Interviewer: The target is a CoA-binding domain-containing protein from Bacteroidota, possibly a single domain of it: MNWTTLVIGASPNPARYSYLAVMQLQKHGYPVIALGQHEGTIGNIRIQTSWPEHIAVHTVSLYLHPRHQHLYRDKLLQLHPVRVIFNPGTENPELEAVLQQAGISVIEACTLVLLSTHQFETAGLNNK

The starting antibody Fv, numbered sequentially along each chain, is: VH: QVQLQQSGPRLVRPSQTLSLTCAISGDSITNIFSWNSWIRQSPSRGLEWLGRTRVFFPGSNKYAVSVESRITVNPDTSRNQFTLQLNSVTPEDTALYYCARGIVEGSDGELRFYWGQGTLVTVSS VL: QSALTQPASVSGSPGQSITISCTGTSSDVGGYNFYHWYQQHPDKAPKVLLYEDSTRSSGVSSRFSGSKSGNTASLTISGLQAEDQADYHCQSYTSSGLNVFGGGTKLTVL

Backbone model:
């Protein structure tokens, strides 16, 4: 299973939850792409500012306030991940509905909690 | 208004444990978008970050290498406060100690920083 | 070991602009890490001026600005005023997320 995870809103500030999420995803052995507004690093992961082109992504973990999410709607639909996680403070019922209608699993959950409780590979996912 | 009020002893003998408390008003320590820190200041070393803790992710605690074998920072949610314990102190630990608290507005928003008033701690026999 | 280097002192006259530098001294500190800047008046706790290189904290005058190039962050104070006389501290992070402060810069307004 390819668990490649795109973190949108990644920050090199260790105080921000997106930093912790990138660190913990890597610690759990998941491939991570960090997308943010500012170039930087999180551990050995480089933060890129450009959208990842031609890469398959299983999960998107969002760390963006709803007012900034409109920039990513069409990109998320084109990327078509298996799952999008809306972390606390990012909930957006309109975007969530659009993604769900496109067949993308949508959950409102804390990525760090899913990782620490070993729910990352099951939350919001049908194992057929 | 968020405010931090420090308390603890001002004189500690060498080899004892330094314990300081930081009480938070105007916000809950359980705010998931917050973190709590201790910083000290001395003429010889300037500002020195000691460590950070979070209520929901205690495994994410970080401590400065210089003190990591001697330090514990613990939240107390029932009293809305957090503590510093620094074991086996020496005169080199004499400093002005500050607690500090950071809050992120939402997941990617503005950072707000708050500092306690400072506690001058002398380590001497 | 890893440290941030600041000049020990800088001075300027009212109305001038001054710049305080903060340079990472190892591959572990600087470059891709964020820098924060604090102002500290005598007998007071530090107060954040700028966070994440260039973002002014709420209530901080637009006379304070920040930038970063390579491993060096810069705090610029334009239109220098008497109340700007204070100590200025930079702070950044190691690659493992530990906080590191610079040694501080005393600004004298002549």
């Amino acid at each position: 299973m390819n668990w490649t995870t795109l973190v949108i809103g990644a920050s090199p500030n260790p105080a921000r939850y997106s930093y912790l999420a990138v660190m913990q995803l890597q610690k759990h052995g998941y491939p991570v792409i960090a997308l943010g507004q500012h170039e930087g690093t999180i551990g050995n992961i480089r933060i890129q500012t450009s959208w990842p082109e031609h890469i398959a992504v299983h999960t998107v973990s969002l760390y963006l306030h709803p007012r900034h999410q409109h920039l990513y709607r069409d990109k998320l639909l084109q990327l078509h991940p298996v799952r999008v996680i809306f972390n606390p403070g990012t909930e957006n019922p309109e975007l969530e509905a659009v993604l769900q209608q496109a067949g993308i699993s949508v959950i409102e959950a804390c990525t760090l909690v899913l990782l620490s409780t070993h729910q990352f590979e099951t939350a919001g996912l049908n194992n057929k | 208004q968020v405010q931090l009020q420090q308390s603890g002893p001002r004189l500690v003998r060498p080899s004892q444990t330094l314990s300081l408390t930081c009480a938070i008003s105007g916000d809950s320590i359980t705010n998931i978008f917050s973190w709590n820190s201790w910083i000290r200041q001395s003429p010889s070393r300037g500002l020195e970050w000691l460590g950070r803790t979070r209520v929901f992710f205690p495994g994410s605690n970080k401590y400065a290498v210089s003190v990591e074998s001697r330090i514990t920072v613990n939240p107390d949610t029932s009293r809305n406060q957090f503590t510093l314990q620094l074991n086996s102190v020496t005169p080199e630990d004499t400093a002005l100690y500050y607690c500090a608290r950071g809050i992120v507005e939402g997941s990617d928003g503005e950072l707000r920083f708050y500092w306690g008033q400072g506690t001058l701690v002398t380590v001497s026999s | 070991q890893s440290a941030l280097t600041q000049p020990a002192s800088v001075s300027g006259s009212p109305g001038q602009s001054i710049t305080i530098s903060c340079t990472g001294t190892s591959s572990d500190v600087g470059g891709y890490n964020f820098y924060h800047w604090y102002q500290q008046h005598p007998d007071k706790a530090p107060k954040v001026l700028l966070y994440e290189d260039s973002t002014r904290s709420s209530g901080v005058s637009s006379r304070f600005s920040g930038s970063k190039s390579g491993n060096t962050a810069s705090l610029t104070i334009s239109g220098l005023q008497a109340e700007d006389q204070a100590d200025y501290h930079c702070q950044s992070y190691t690659s493992s997320g530990l906080n590191v402060f610079g040694g501080g810069t005393k600004l004298t307004v002549l």

Designer: Every structure here is modeled and every binding effect predicted, not measured.

Interviewer: What happens with VL Phe34 to Pro, in CDR-L1?

Designer: It ranks far lower than the start, our baseline. VL Phe34 rests against target Pro12, Asn13 and His38, while the proline variant has no reliable pose. Losing the aromatic surface and constraining the backbone may both contribute.

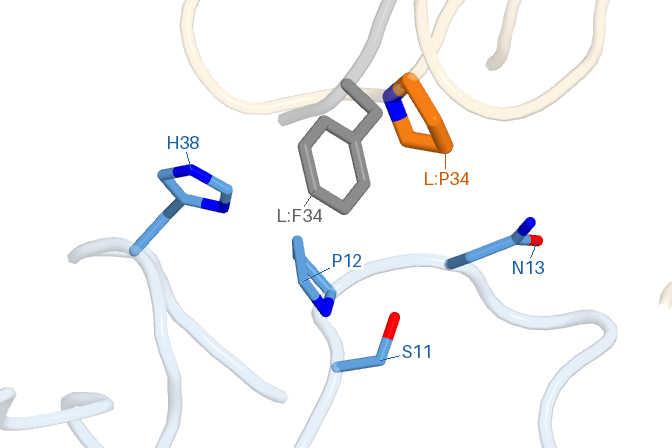
VL Phe34 to Pro, with the old side chain gray, the new one orange, and target Ser11, Pro12, Asn13 and His38 blue. Throughout, dashed lines are the polar contacts of just the one model drawn; the text follows the consensus of the predictions, so the two can differ.

Interviewer: And VL Tyr51 to Arg, in the framework?

Designer: That variant is far less likely to bind, by the model. The tyrosine only grazes target Arg16, yet with arginine the antibody cannot be placed with confidence. Repulsion between neighboring positive charges is a plausible cause.

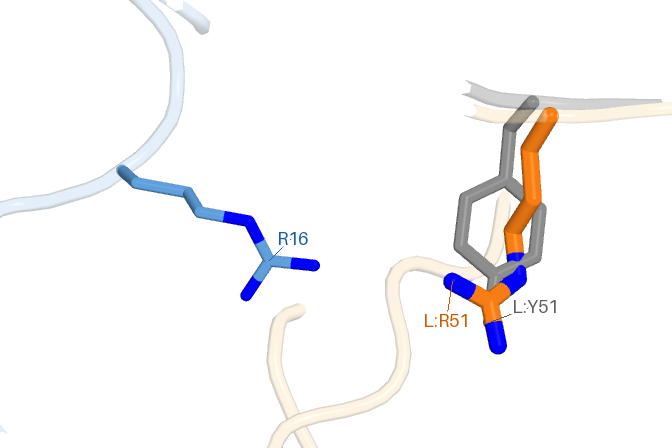
VL Tyr51 to Arg, overlaid on the baseline pose beside target Arg16.

Interviewer: How does VL Tyr93 to Trp, in CDR-L3, fare?

Designer: It ranks far worse. The tyrosine hydrogen-bonds to target Asn13 and lies against Pro14, and no dependable pose emerges with tryptophan. Although still aromatic, tryptophan lacks the hydroxyl and may be too bulky here.

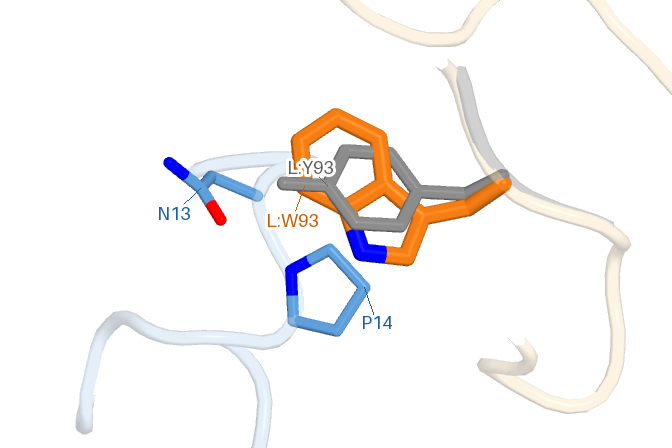
VL Tyr93 to Trp, overlaid on the baseline pose with target Asn13 and Pro14.

Interviewer: What about VH Ile32 to Asn, in CDR-H1?

Designer: By the score, it is far inferior. The isoleucine touches target Pro88, and its backbone hydrogen-bonds to target Tyr17. The variant's placement is uncertain. Since asparagine could offer the same backbone bond, I suspect the loss of hydrophobic character.

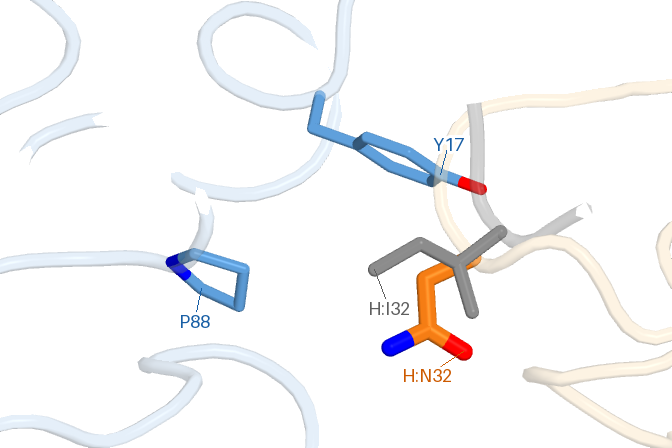
VH Ile32 to Asn, near target Tyr17 and Pro88.

Interviewer: What does VH Ser107 to Tyr do in CDR-H3?

Designer: It ranks higher and becomes the baseline. Serine contacts only target Tyr63. Tyrosine keeps that contact, reaches target Tyr17, Asn87, Pro88 and Thr90, and hydrogen-bonds to the Pro88 backbone, while its own backbone bonds to target Arg16. The ring seems to fill space that serine leaves empty.

Nearby, VH Asp108 gains a hydrogen bond to target His68. The gains apparently outweigh the packing lost by VH Phe33, Arg54 and Asp108 against target Pro88, Leu20 and His65, respectively.

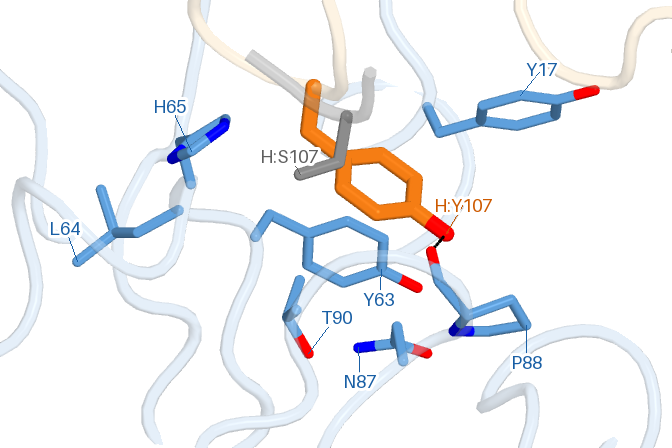
VH Ser107 to Tyr, among target Tyr17, Tyr63, Leu64, His65, Asn87, Pro88 and Thr90.

Interviewer: And VL Glu52 to Trp, in CDR-L2?

Designer: Binding is far less likely, by the model. Glutamate forms a salt bridge with target Arg16 and a hydrogen bond with Asn13. The variant has no convincing pose, probably because a large neutral ring cannot replace that charge pairing.

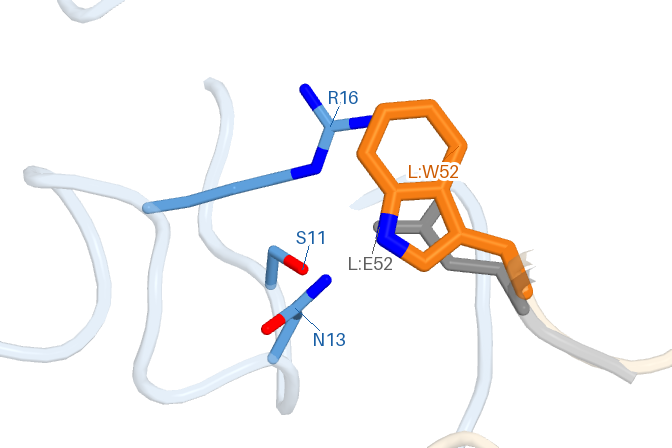
VL Glu52 to Trp, overlaid on the baseline pose with target Ser11, Asn13 and Arg16.

Interviewer: Where does VL Asn33 to Arg, in CDR-L1, stand?

Designer: It is superior by the score and is carried forward. Asparagine has no consistent target contact, and arginine only brushes target Thr41. However, neighboring VL Tyr32 gains a backbone-to-backbone hydrogen bond with that threonine, so the benefit may come indirectly, through how the loop sits.

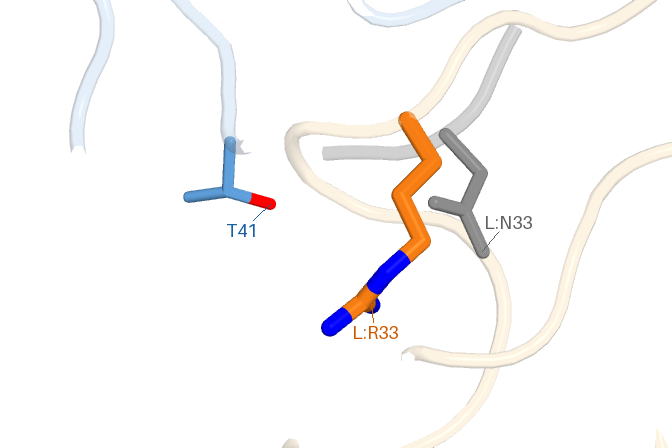
VL Asn33 to Arg, beside target Thr41.

Interviewer: What follows from VH Phe33 to Lys, in CDR-H1?

Designer: The variant ranks far lower. Phenylalanine leans on target Tyr17, whereas lysine finds no lasting partner. VH Ser60 also loses contact with target Leu20, and VH Asp108 loses its bond to the target His65 backbone. A new hydrogen bond from VL Arg33 to target Thr41 and packing of VL Glu52 against target Asn13 do not appear to compensate.

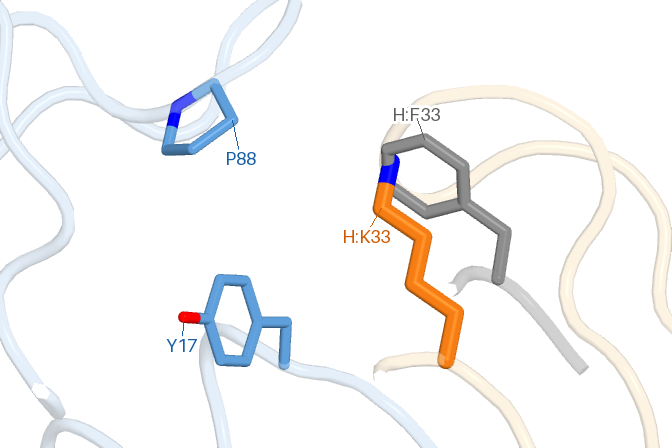
VH Phe33 to Lys, near target Tyr17 and Pro88.

Interviewer: How about VH Tyr107 to Trp?

Designer: It ranks worse, so tyrosine stays. Tryptophan touches target Pro88 and Gly89 but gives up tyrosine's hydrogen bonds and wider packing, and VH Asp108 loses its bond to target His68. This suggests that shape and hydrogen bonding matter beyond aromatic bulk.

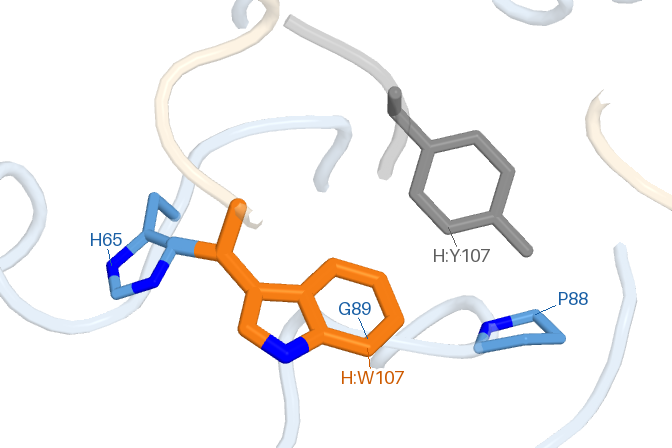
VH Tyr107 to Trp, with the baseline overlaid on the variant's pose near target His65, Pro88 and Gly89.

Interviewer: And its CDR-H3 neighbor, VH Asp108 to Met?

Designer: That one is far inferior by the score. Aspartate contacts target Leu64 and hydrogen-bonds to His68 and the His65 backbone. Methionine instead lies against target Gly9 and Gln37. A short hydrogen-bond acceptor seems to suit this site better than a long nonpolar chain.

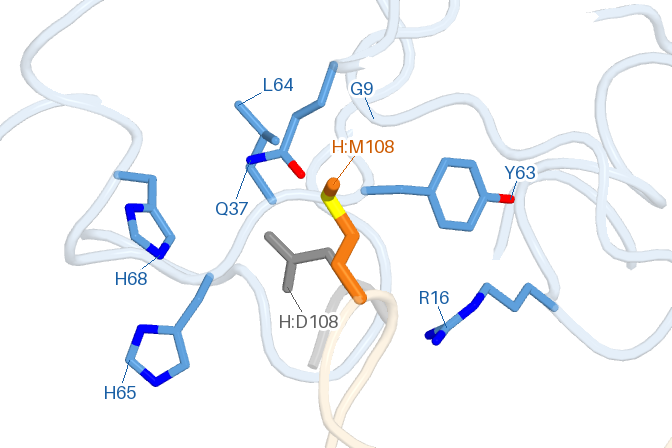
VH Asp108 to Met, with target residues including Gly9, Gln37, Leu64, His65 and His68.

Interviewer: What is the effect of VL Gly97 to Tyr, in CDR-L3?

Designer: It ranks lower. Glycine only skims target Pro14 and Tyr19, and tyrosine packs against both, but VL Tyr32 loses its backbone bond with target Thr41. The added bulk may gain local contact at the expense of another loop's fit.

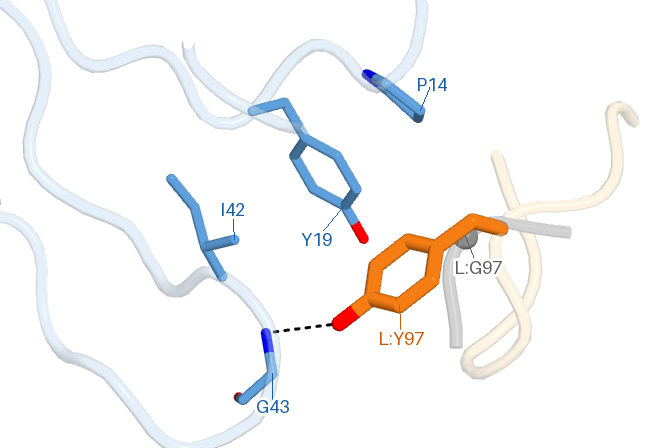
VL Gly97 to Tyr, near target Pro14, Tyr19, Ile42 and Gly43.

Interviewer: What does VH Tyr107 to Ser give on this baseline?

Designer: It ranks far worse. Of tyrosine's partners, serine retains only target Tyr63, and the pose shifts. VH Arg54 stops packing against target Ala15 and Tyr17, and VH Asp108 loses its bond to target His68. Tyrosine thus appears to help position the wider interface.

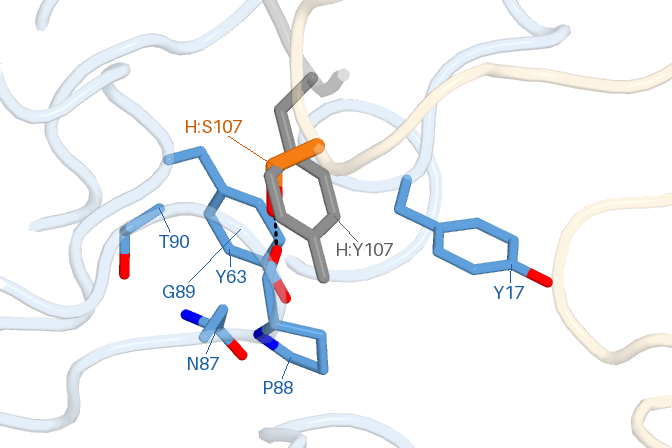
VH Tyr107 to Ser, among target Tyr17, Tyr63, Asn87, Pro88, Gly89 and Thr90.

Interviewer: And VH Leu111 to Ser, also in CDR-H3?

Designer: By the model, it is less likely to bind. Leucine's packing against target Arg16 becomes a hydrogen bond, and VH Gly109 loses its backbone bond to that arginine. VH Ile32 and Val104 gain contact with target Pro88 and Arg16, respectively, but VH Phe33 and Tyr107 lose target Tyr17 and Asn87. Leucine's nonpolar support may hold the arginine where other partners can reach it.

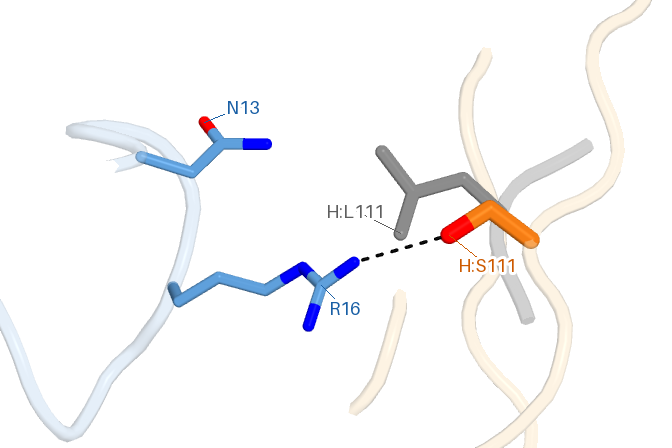
VH Leu111 to Ser, beside target Asn13 and Arg16.

Interviewer: How does VH Ile32 to Phe compare?

Designer: It ranks better and joins the baseline. The backbone hydrogen bond to target Tyr17 remains, and the new ring adds packing against that tyrosine. Together with the asparagine variant, this suggests a preference for a hydrophobic side chain, particularly an aromatic one.

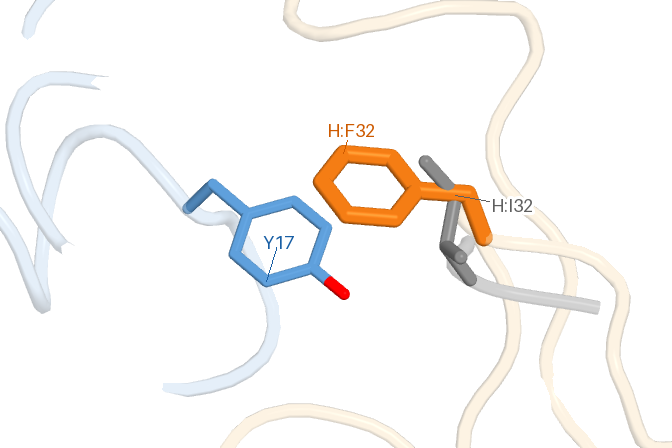
VH Ile32 to Phe, beside target Tyr17.

Interviewer: What about VL His36 to Leu, in CDR-L1?

Designer: It ranks far lower, so histidine stays. Histidine makes only glancing contact with target Asn13, and leucine has no stable contact. Farther away, VH Arg52 loses packing against target Pro14 and Ala15, as does VH Arg54 against Ala15. Histidine may support the neighboring loops, but its direct contact does not explain so large a drop.

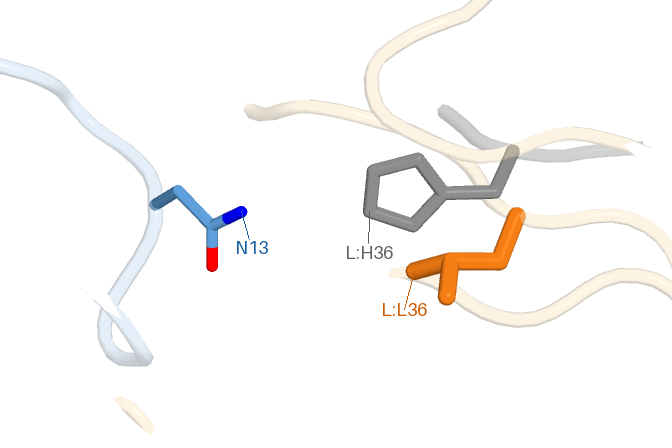
VL His36 to Leu, near target Asn13.

Interviewer: Which design ranks highest overall?

Designer: The one with the substitutions VH Ile32 to Phe, VH Ser107 to Tyr and VL Asn33 to Arg. It ranks far higher than the start, and its interface is predicted with confidence. Its sequence is: VH: QVQLQQSGPRLVRPSQTLSLTCAISGDSITNFFSWNSWIRQSPSRGLEWLGRTRVFFPGSNKYAVSVESRITVNPDTSRNQFTLQLNSVTPEDTALYYCARGIVEGYDGELRFYWGQGTLVTVSS VL: QSALTQPASVSGSPGQSITISCTGTSSDVGGYRFYHWYQQHPDKAPKVLLYEDSTRSSGVSSRFSGSKSGNTASLTISGLQAEDQADYHCQSYTSSGLNVFGGGTKLTVL

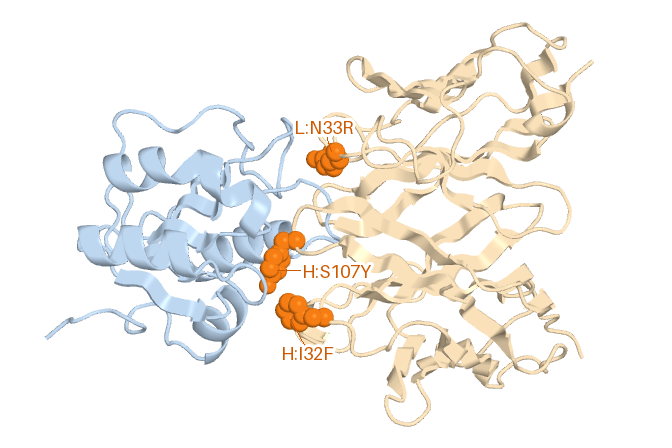
The whole final complex, with the target pale blue, the antibody pale orange and the side chains that differ from the start as orange spheres.

Interviewer: So what does this target want from a binder?

Designer: The predictions favor aromatic rings around target Tyr17: phenylalanine at VH 32 and 33, and tyrosine at VH 107, which also reaches the target's Pro88 loop. They favor acidic side chains at VL 52, facing target Arg16 and Asn13, and at VH 108, facing target His65 and His68. Nonpolar VH Leu111 suits target Arg16, while VL Phe34 and Tyr93 cover target Pro12 to Pro14. At the edge, arginine is preferred to asparagine at VL 33. VH Arg52, Arg54 and Phe57 also contact the target, though no variant tests them.

The predictions argue against proline at VL 34, positive charge at VL 51 or VH 33, leucine at VL 36, and small polar residues at VH 32, 107 or 111. They also discourage bulk for its own sake: tryptophan at VL 52, VL 93 or VH 107 and tyrosine at VL 97 all rank lower.